# Mutations in a helical minibinder against a DUF4097 domain protein

The starting design was a 67-residue minibinder that rested its first and third helices against strands and loops of the target, a DUF4097 domain-containing protein from Thermococcaceae.

Target sequence: MIFHRIRKVIVNSVNGTITVEGVDDDFVTVEYEIHGEADVEVKQEGDTLIVREKPKERRIFGIIKTSSEGRADIWISVPRNVEVEISSVNGPIKAENCLVRSVNSTNSGITLKGVEVSEVRTVNGSITGSIELAKDLDVKAVNGRIELEIQDIEGDGMITAVNGSIKLTLTEFCDVTIIAKTVNGKVEAPPREGRYELRVHTVNGSVKVEVI

Starting binder sequence: MSFARRAIDLAIAFFEAAAEGGDGGEGLRELLAILQEMLEEEPDPVRRAALEALIEVVAEQIRRRRQ

In silico complex, binder last:
């Protein structure tokens, strides 16, 4: 499926994997593969493309039943300047070489590769990968590890975990004052003074920040 | 999906408070009741799936804290 004149893509899944990749085209493509009893809805509303995956619902004797095993895996290519919002309940998320406004997950891992990103959140799952540009970064994980390489930062940032360790690898281009702490664990961070504050905090876990 | 995002943020805030405050499971039980009420009133199937998953995560954390 091909879509033109898209400025924003919103992707929601319940069980399916979401993969979003930035490309040098000027149009959006959507491909999906259905496994079992699942629905995919793809709808363009103005310059916004909305993609939704869910298991089918059935009504049996007045009771609504949902297929717990129905899923659709989704692959989306976007122009690099298109803003993407991704949410999933159980499906893993991968975003590569794109402009990610937000990623939200309940029970799945989030893998980022070379993205520009602001907000990343998961309850059960790890957040891993690389960020080309972090803009007003706000990363949160409850039960899971955060492991990120960051090439550049614009604006103050906050990276928080509750039950998990945080490992950051920053380049010399990251113009940040590092403020790192934990309640139960170790903190390893170099002294560094910069234009923006980068706050890194966990409750149960260690914090390690490296500059390369 | 502003509603589902707000529900996740609410859950994260309660988990943070429970971990830092050491109040046991009382705050988490309050969160569970809120999420269950939201589920009862939510017609959208994607939002319902997100609420059901959050409810299970909170319920599991409450069970673990009893041990």
């Amino acid at each position: 499926m091909i879509f033109h004149r898209i400025r924003k893509v919103i992707v929601n899944s319940v069980n399916g994997t979401i993969t979003v990749e930035g490309v040098d085209d000027d149009f959006v493509t959507v491909e999906y593969e259905i496994h079992g009893e699942a629905d995919v809805e793809v709808k363009q509303e103005g310059d916004t493309l909305i993609v939704r995956e869910k298991p089918k619902e059935r009504r049996i004797f007045g009771i609504i039943k949902t297929s717990s095993e129905g899923r659709a895996d989704i692959w989306i290519s976007v122009p690099r300047n298109v803003e993407v919002e991704i949410s999933s309940v159980n499906g893993p998320i991968k975003a590569e070489n794109c402009l990610v406004r937000s990623v939200n997950s309940t029970n799945s891992g989030i893998t980022l590769k070379g993205v520009e990103v602001s907000e990343v959140r998961t309850v059960n799952g790890s957040i891993t990968g690389s960020i080309e540009l972090a803009k007003d970064l706000d990363v949160k994980a409850v039960n899971g590890r955060i492991e990120l390489e960051i090439q550049d930062i614009e604006g103050d940032g906050m990276i928080t975990a509750v039950n998990g360790s945080i490992k950051l690898t920053l380049t010399e281009f990251c113009d940040v004052t590092i403020i790192a702490k934990t309640v139960n664990g170790k903190v390893e961070a170099p002294p560094r003074e910069g234009r923006y504050e980068l706050r890194v905090h966990t409750v149960n876990g260690s914090v390690k920040v490296e500059v390369i | 999906m502003s509603f589902a995002r707000r529900a996740i943020d609410l859950a994260i805030a309660f988990f943070e408070a429970a971990a830092e405050g050491g109040d046991g499971g009382e705050g988490l039980r309050e969160l569970l009741a809120i999420l269950q009420e939201m589920l009862e009133e939510e017609p959208d199937p994607v939002r319902r799936a997100a609420l059901e998953a959050l409810i299970e995560v909170v319920a599991e954390q409450i069970r673990r804290r009893r041990q």

On binder helix 1, Arg5 and Asp9 formed salt bridges with target Glu119 and Arg121, respectively. Binder Ile8, Ile12, Phe15, Glu16, Ala19 and Glu20 followed a row of target loop valines: Val123, Val142, Val162 and Val203. Helix 3 covered target Val14, Arg52, Lys54, Thr106 and Asn124, while binder Asp44, in the preceding loop, paired with target Arg52. All structures and outcomes here came from computation, not from measurement.

## 1. I8M and A50V

Together, I8M in helix 1 and A50V in helix 3 reduced predicted binding relative to the starting design. Binder Met8 kept isoleucine's contacts with target Ser105 and Val123, but exchanged Asn104 for Arg121 and Thr122. Binder Ala50 had grazed target Val89, and valine only brushed Val89 and Thr106. Binder Val46 also lost contact with target Arg52. The effects of the two mutations could not be separated.

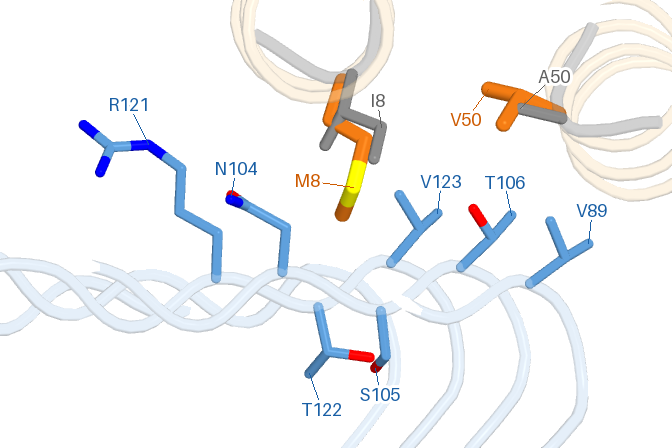
I8M and A50V near target Val89, Asn104, Thr106 and Val123, with old side chains in gray, new ones in orange and target residues in blue. The close-ups each come from a single predicted structure, whose polar contacts are dashed; a bond that most other predictions lack is treated as absent in the text.

## 2. E20Y

E20Y, in helix 1, was expected to hurt binding. Binder Glu20 had hydrogen-bonded to target His201 and touched Val203, whereas tyrosine lay against target Val183. The binder shifted, and its Ile12 and Phe15 both left target Val142. New contacts with target Lys140 and Val162 apparently did not repay the lost packing.

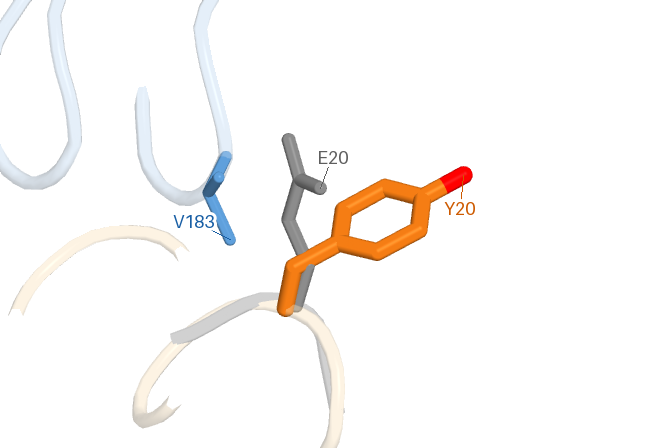
E20Y beside target Val183, with the old binder laid onto the new pose.

## 3. V57M

Predicted binding was greatly reduced by V57M in helix 3. Binder Val57 had rested against target Asn124, and with methionine the complex could not be modelled reliably. The longer side chain may not have fitted a space suited to compact valine.

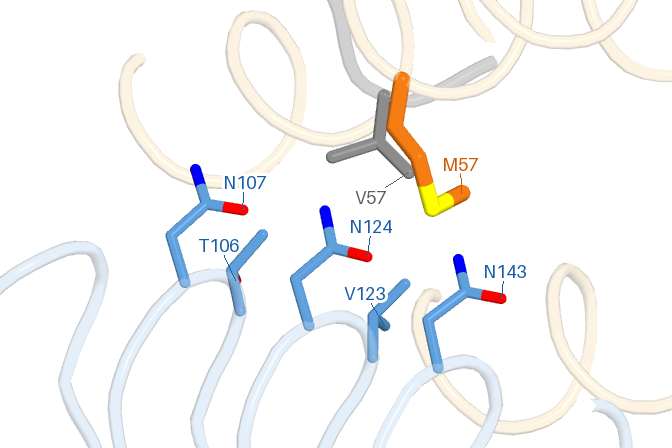
V57M among target Thr106, Val123 and Asn124.

## 4. D9Y

The helix 1 mutation D9Y sharply reduced predicted binding. Binder Asp9 had both lain against target Arg121 and paired with its charge. The design had no dependable placement, so the cause was uncertain, but a bulky neutral ring could not have preserved that salt bridge.

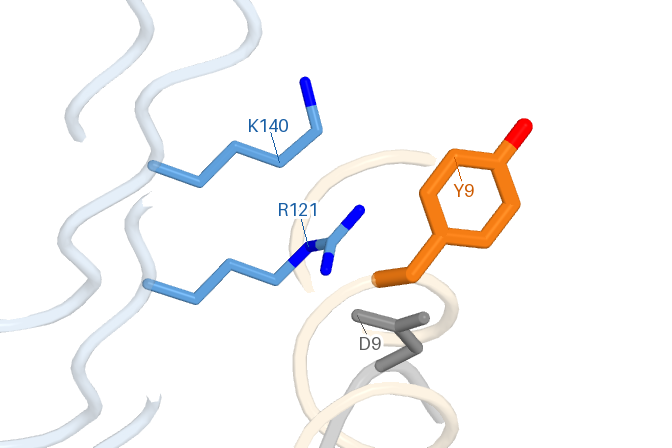
D9Y next to target Arg121 and Lys140.

## 5. D44E

D44E, in the loop before helix 3, was expected to hurt binding severely. Binder Asp44 had formed a salt bridge with target Arg52, and no trustworthy arrangement emerged with glutamate. Since the charge was conserved, side-chain length or aspartate's general ability to cap a helix may have mattered.

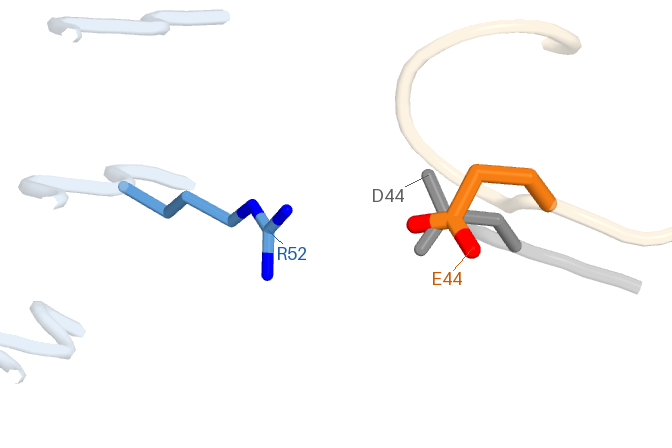
D44E beside target Arg52.

## 6. I8Y

With I8Y in helix 1, predicted binding was greatly improved over the starting design. Binder Tyr8 retained isoleucine's contacts with target Asn104, Ser105 and Val123, and added both packing and a hydrogen bond with Thr106. Binder Asp9 also gained a salt bridge to target Lys140. Tyrosine probably suited this partly polar patch because it combines a broad ring with hydrogen-bonding capacity. This design became the current lead, and Tyr8 was carried forward.

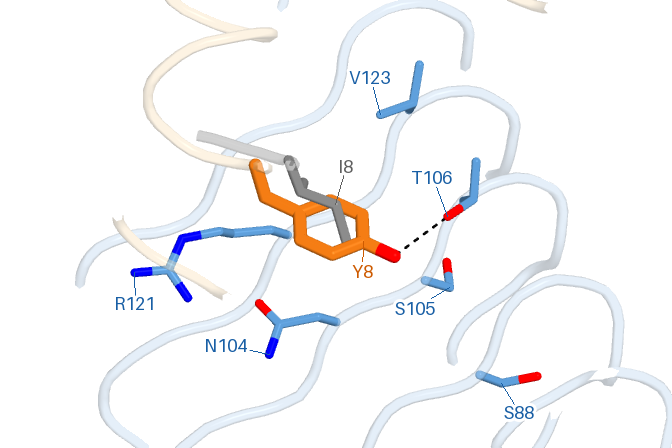
I8Y among target Asn104, Ser105, Thr106 and Val123.

## 7. I12V

Adding I12V to helix 1 of the current lead strongly reduced predicted binding. Binder Ile12 had nestled among target Arg121, Lys140 and Val142, but the valine design could not be placed with certainty. Removing one carbon may have loosened packing against Val142 and the aliphatic stems of the two basic residues.

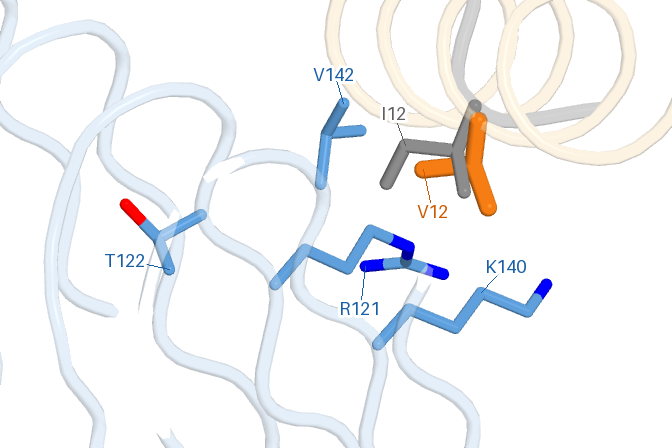
I12V laid onto the earlier design's pose, near target Arg121, Lys140 and Val142.

## 8. A50L

A large reduction in predicted binding followed A50L in helix 3. Binder Ala50 had skimmed target Val89 and Thr106, and leucine made similarly marginal contact with Thr106 and Val123. The binder moved, however: its Tyr8 lost target Asn104, Ser105 and the hydrogen bond to Thr106, meeting Arg121 and Thr122 instead. Extra bulk at position 50 seemed to displace useful contacts, a reading also compatible with the earlier design containing A50V.

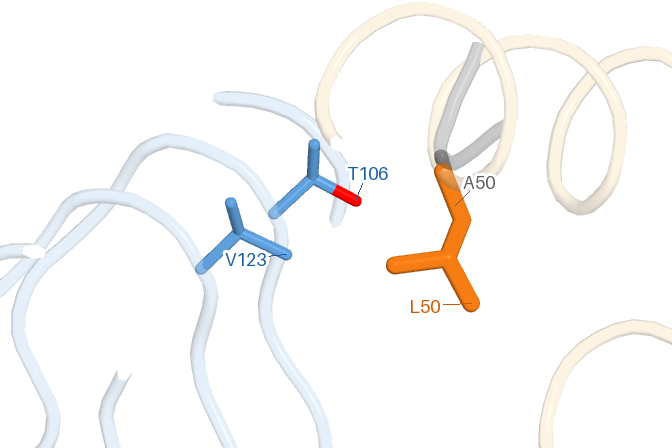
A50L near target Thr106 and Val123, with the old binder laid onto the new pose.

## 9. E16D and A53S

Combining E16D in helix 1 with A53S in helix 3 was expected to hurt binding badly. In the current lead, binder Glu16 touched target Val162 and hydrogen-bonded to His201, while binder Ala53 sat against target Thr106. The new design yielded no reliable complex. Shorter reach at position 16, added polarity at position 53, or both could have been responsible.

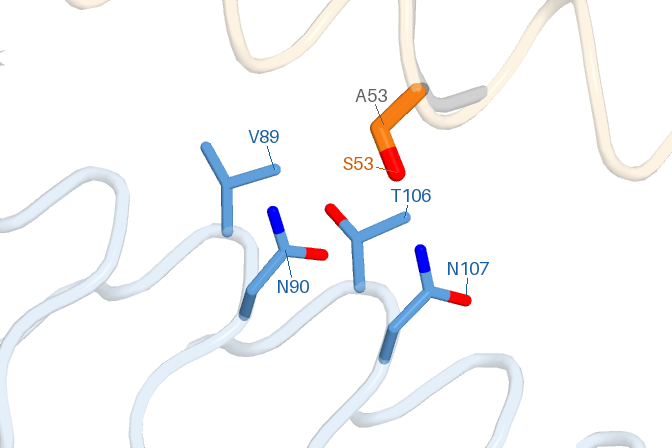
A53S laid onto the earlier design's pose, near target Val89, Thr106 and Asn107.

## 10. R5E

The charge reversal R5E, in helix 1, reduced predicted binding substantially. Binder Arg5 had paired with target Glu119 despite the nearby positive charges of Arg101 and Arg121. Glutamate paired with target Arg101 instead, but sat near the negative Glu119. Elsewhere, binder Tyr8 gained target Arg121, and binder Val57 lost target Asn124. The original salt bridge may have held the binder in a more favorable position.

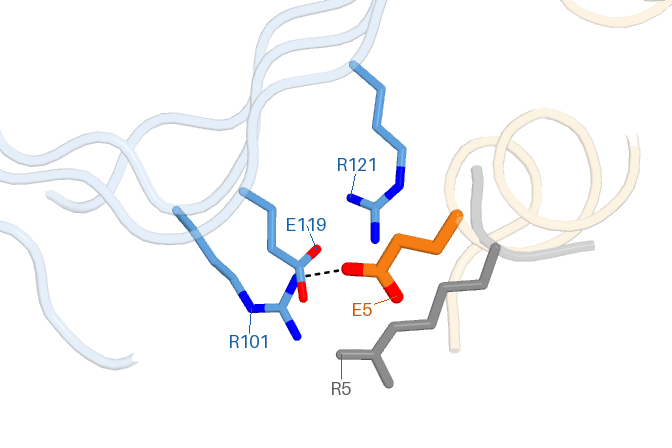
R5E among target Arg101, Glu119 and Arg121.

## 11. G22P and V46R

Predicted binding fell steeply when the loop mutation G22P accompanied V46R in helix 3. Binder Gly22 had made no persistent target contact, whereas Val46 had leaned on target Val14 and Arg52. The design's placement was unresolved. Arginine might have repelled target Arg52, or proline might have strained the binder loop.

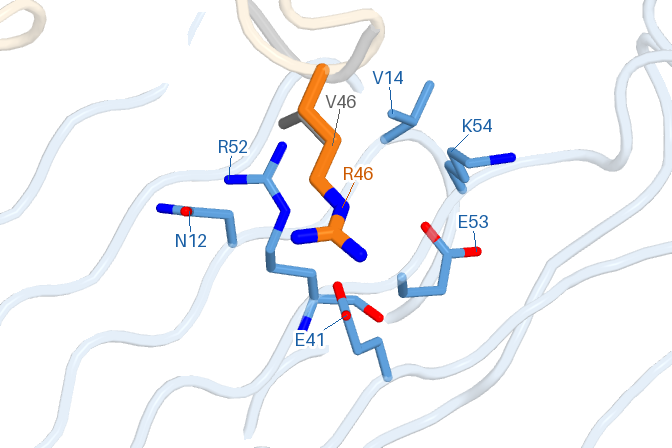
V46R laid onto the earlier design's pose, near target Val14, Arg52 and Lys54.

## 12. I12Y and V46D

I12Y in helix 1 and V46D in helix 3 jointly left predicted binding much reduced. No credible bound arrangement was obtained. Tyrosine may have crowded the site formed by target Arg121, Lys140 and Val142. Aspartate could in principle have attracted target Arg52, but it removed a nonpolar partner for Val14. Neither mutation was examined alone.

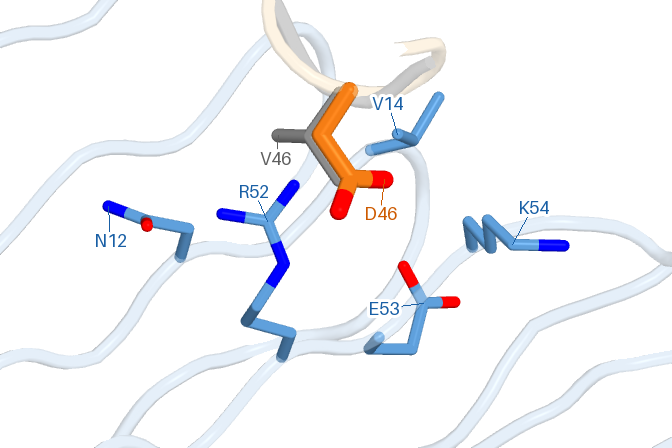
V46D laid onto the earlier design's pose, near target Val14, Arg52 and Lys54.

## 13. E16V and E30R

Combining E16V in helix 1 with E30R in helix 2 was expected to help binding. Binder Val16 gave up glutamate's hydrogen bond to target His201 but stayed against Val162, plausibly making a better nonpolar match. Binder position 30 had no lasting target contact as either residue, although its charge reversal could have acted indirectly. Neither mutation could be credited alone, and both were carried forward with Tyr8 as the current lead.

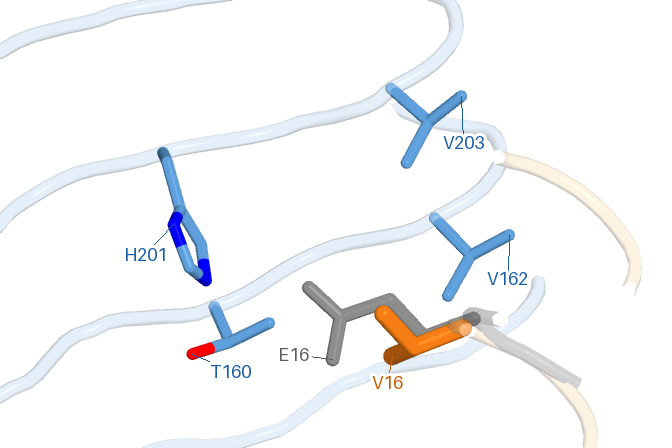
E16V among target Thr160, Val162, His201 and Val203.

## 14. I12V

Tried again in the updated current lead, I12V reduced predicted binding. Both isoleucine and valine touched target Lys140 and Val142, so the contacts did not explain the loss. The penalty was smaller than before, but again suggested that isoleucine filled the site better.

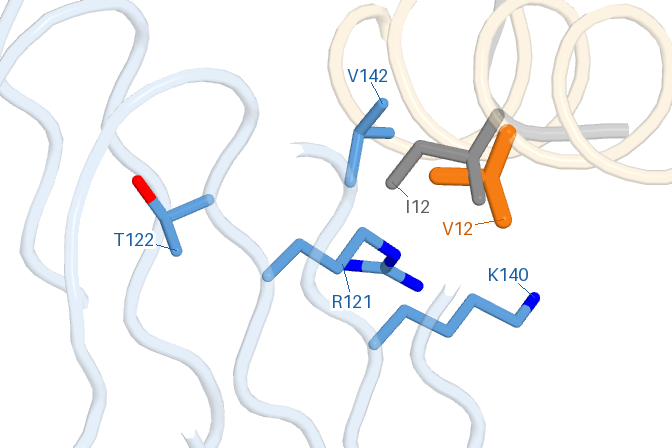
I12V beside target Arg121, Lys140 and Val142.

## 15. D9L and F15Q

The helix 1 pair D9L and F15Q reduced predicted binding by a wide margin. Binder Asp9 had bridged target Arg121 and Lys140, despite the nearby negative Asp138, whereas leucine found no consistent partner. Binder Phe15 had covered target Val142, but glutamine met target Asn124 in a different binding arrangement. Losing the charge pairing, the aromatic packing or both probably unseated the helix.

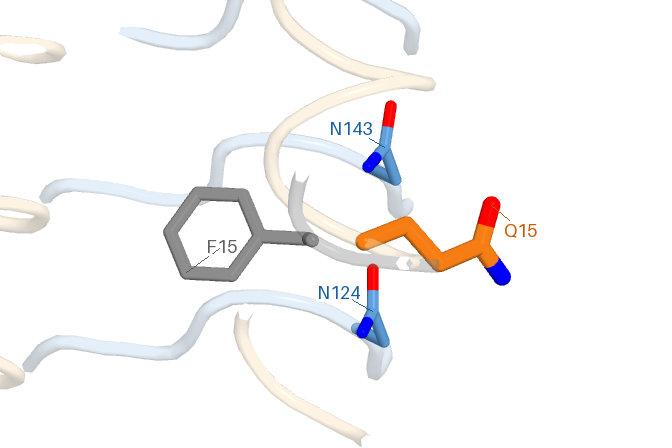
F15Q near target Asn124 and Asn143, with the old binder laid onto the new pose.

## Final design

Design 13, carrying I8Y, E16V and E30R, was the best overall. Its predicted binding was greatly improved over the start, and its interface was modelled with confidence.

Final binder sequence: MSFARRAYDLAIAFFVAAAEGGDGGEGLRRLLAILQEMLEEEPDPVRRAALEALIEVVAEQIRRRRQ

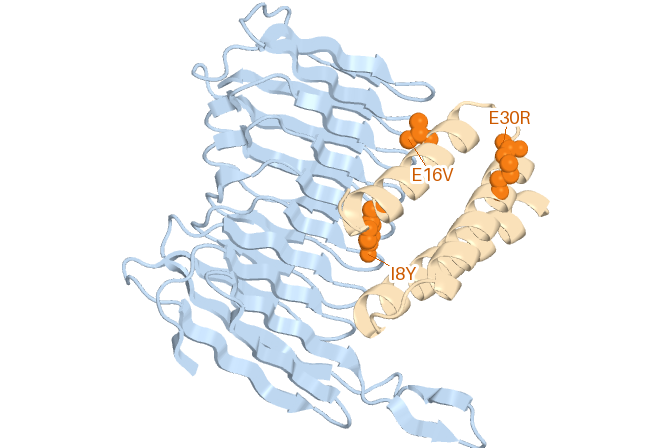
The final complex, with the target in pale blue, the binder in pale orange and the I8Y, E16V and E30R side chains as orange spheres.

## What the target wants from a binder

On binder helix 1, the predictions favored tyrosine at position 8, packed and hydrogen-bonded against target Thr106. They also favored binder Arg5 opposite target Glu119, and binder Asp9 opposite target Arg121 and Lys140. Nonpolar binder residues Ile12, Phe15, Val16 and Ala19 covered the target's valine row, with the clearest evidence for Ile12; Val16 was supported only alongside Arg30. At the other contact surface, the predictions favored binder Asp44 paired with target Arg52, followed by compact nonpolar side chains at binder positions 46, 50, 53 and 57.

Single mutations argued against shortening binder Ile12, reversing the charge of Arg5, enlarging Asp44, Ala50 or Val57, and placing tyrosine at position 9 or 20. A charge at binder position 46 and polar residues at 15 or 53 were also disfavored in the predictions, though only in combination with other mutations.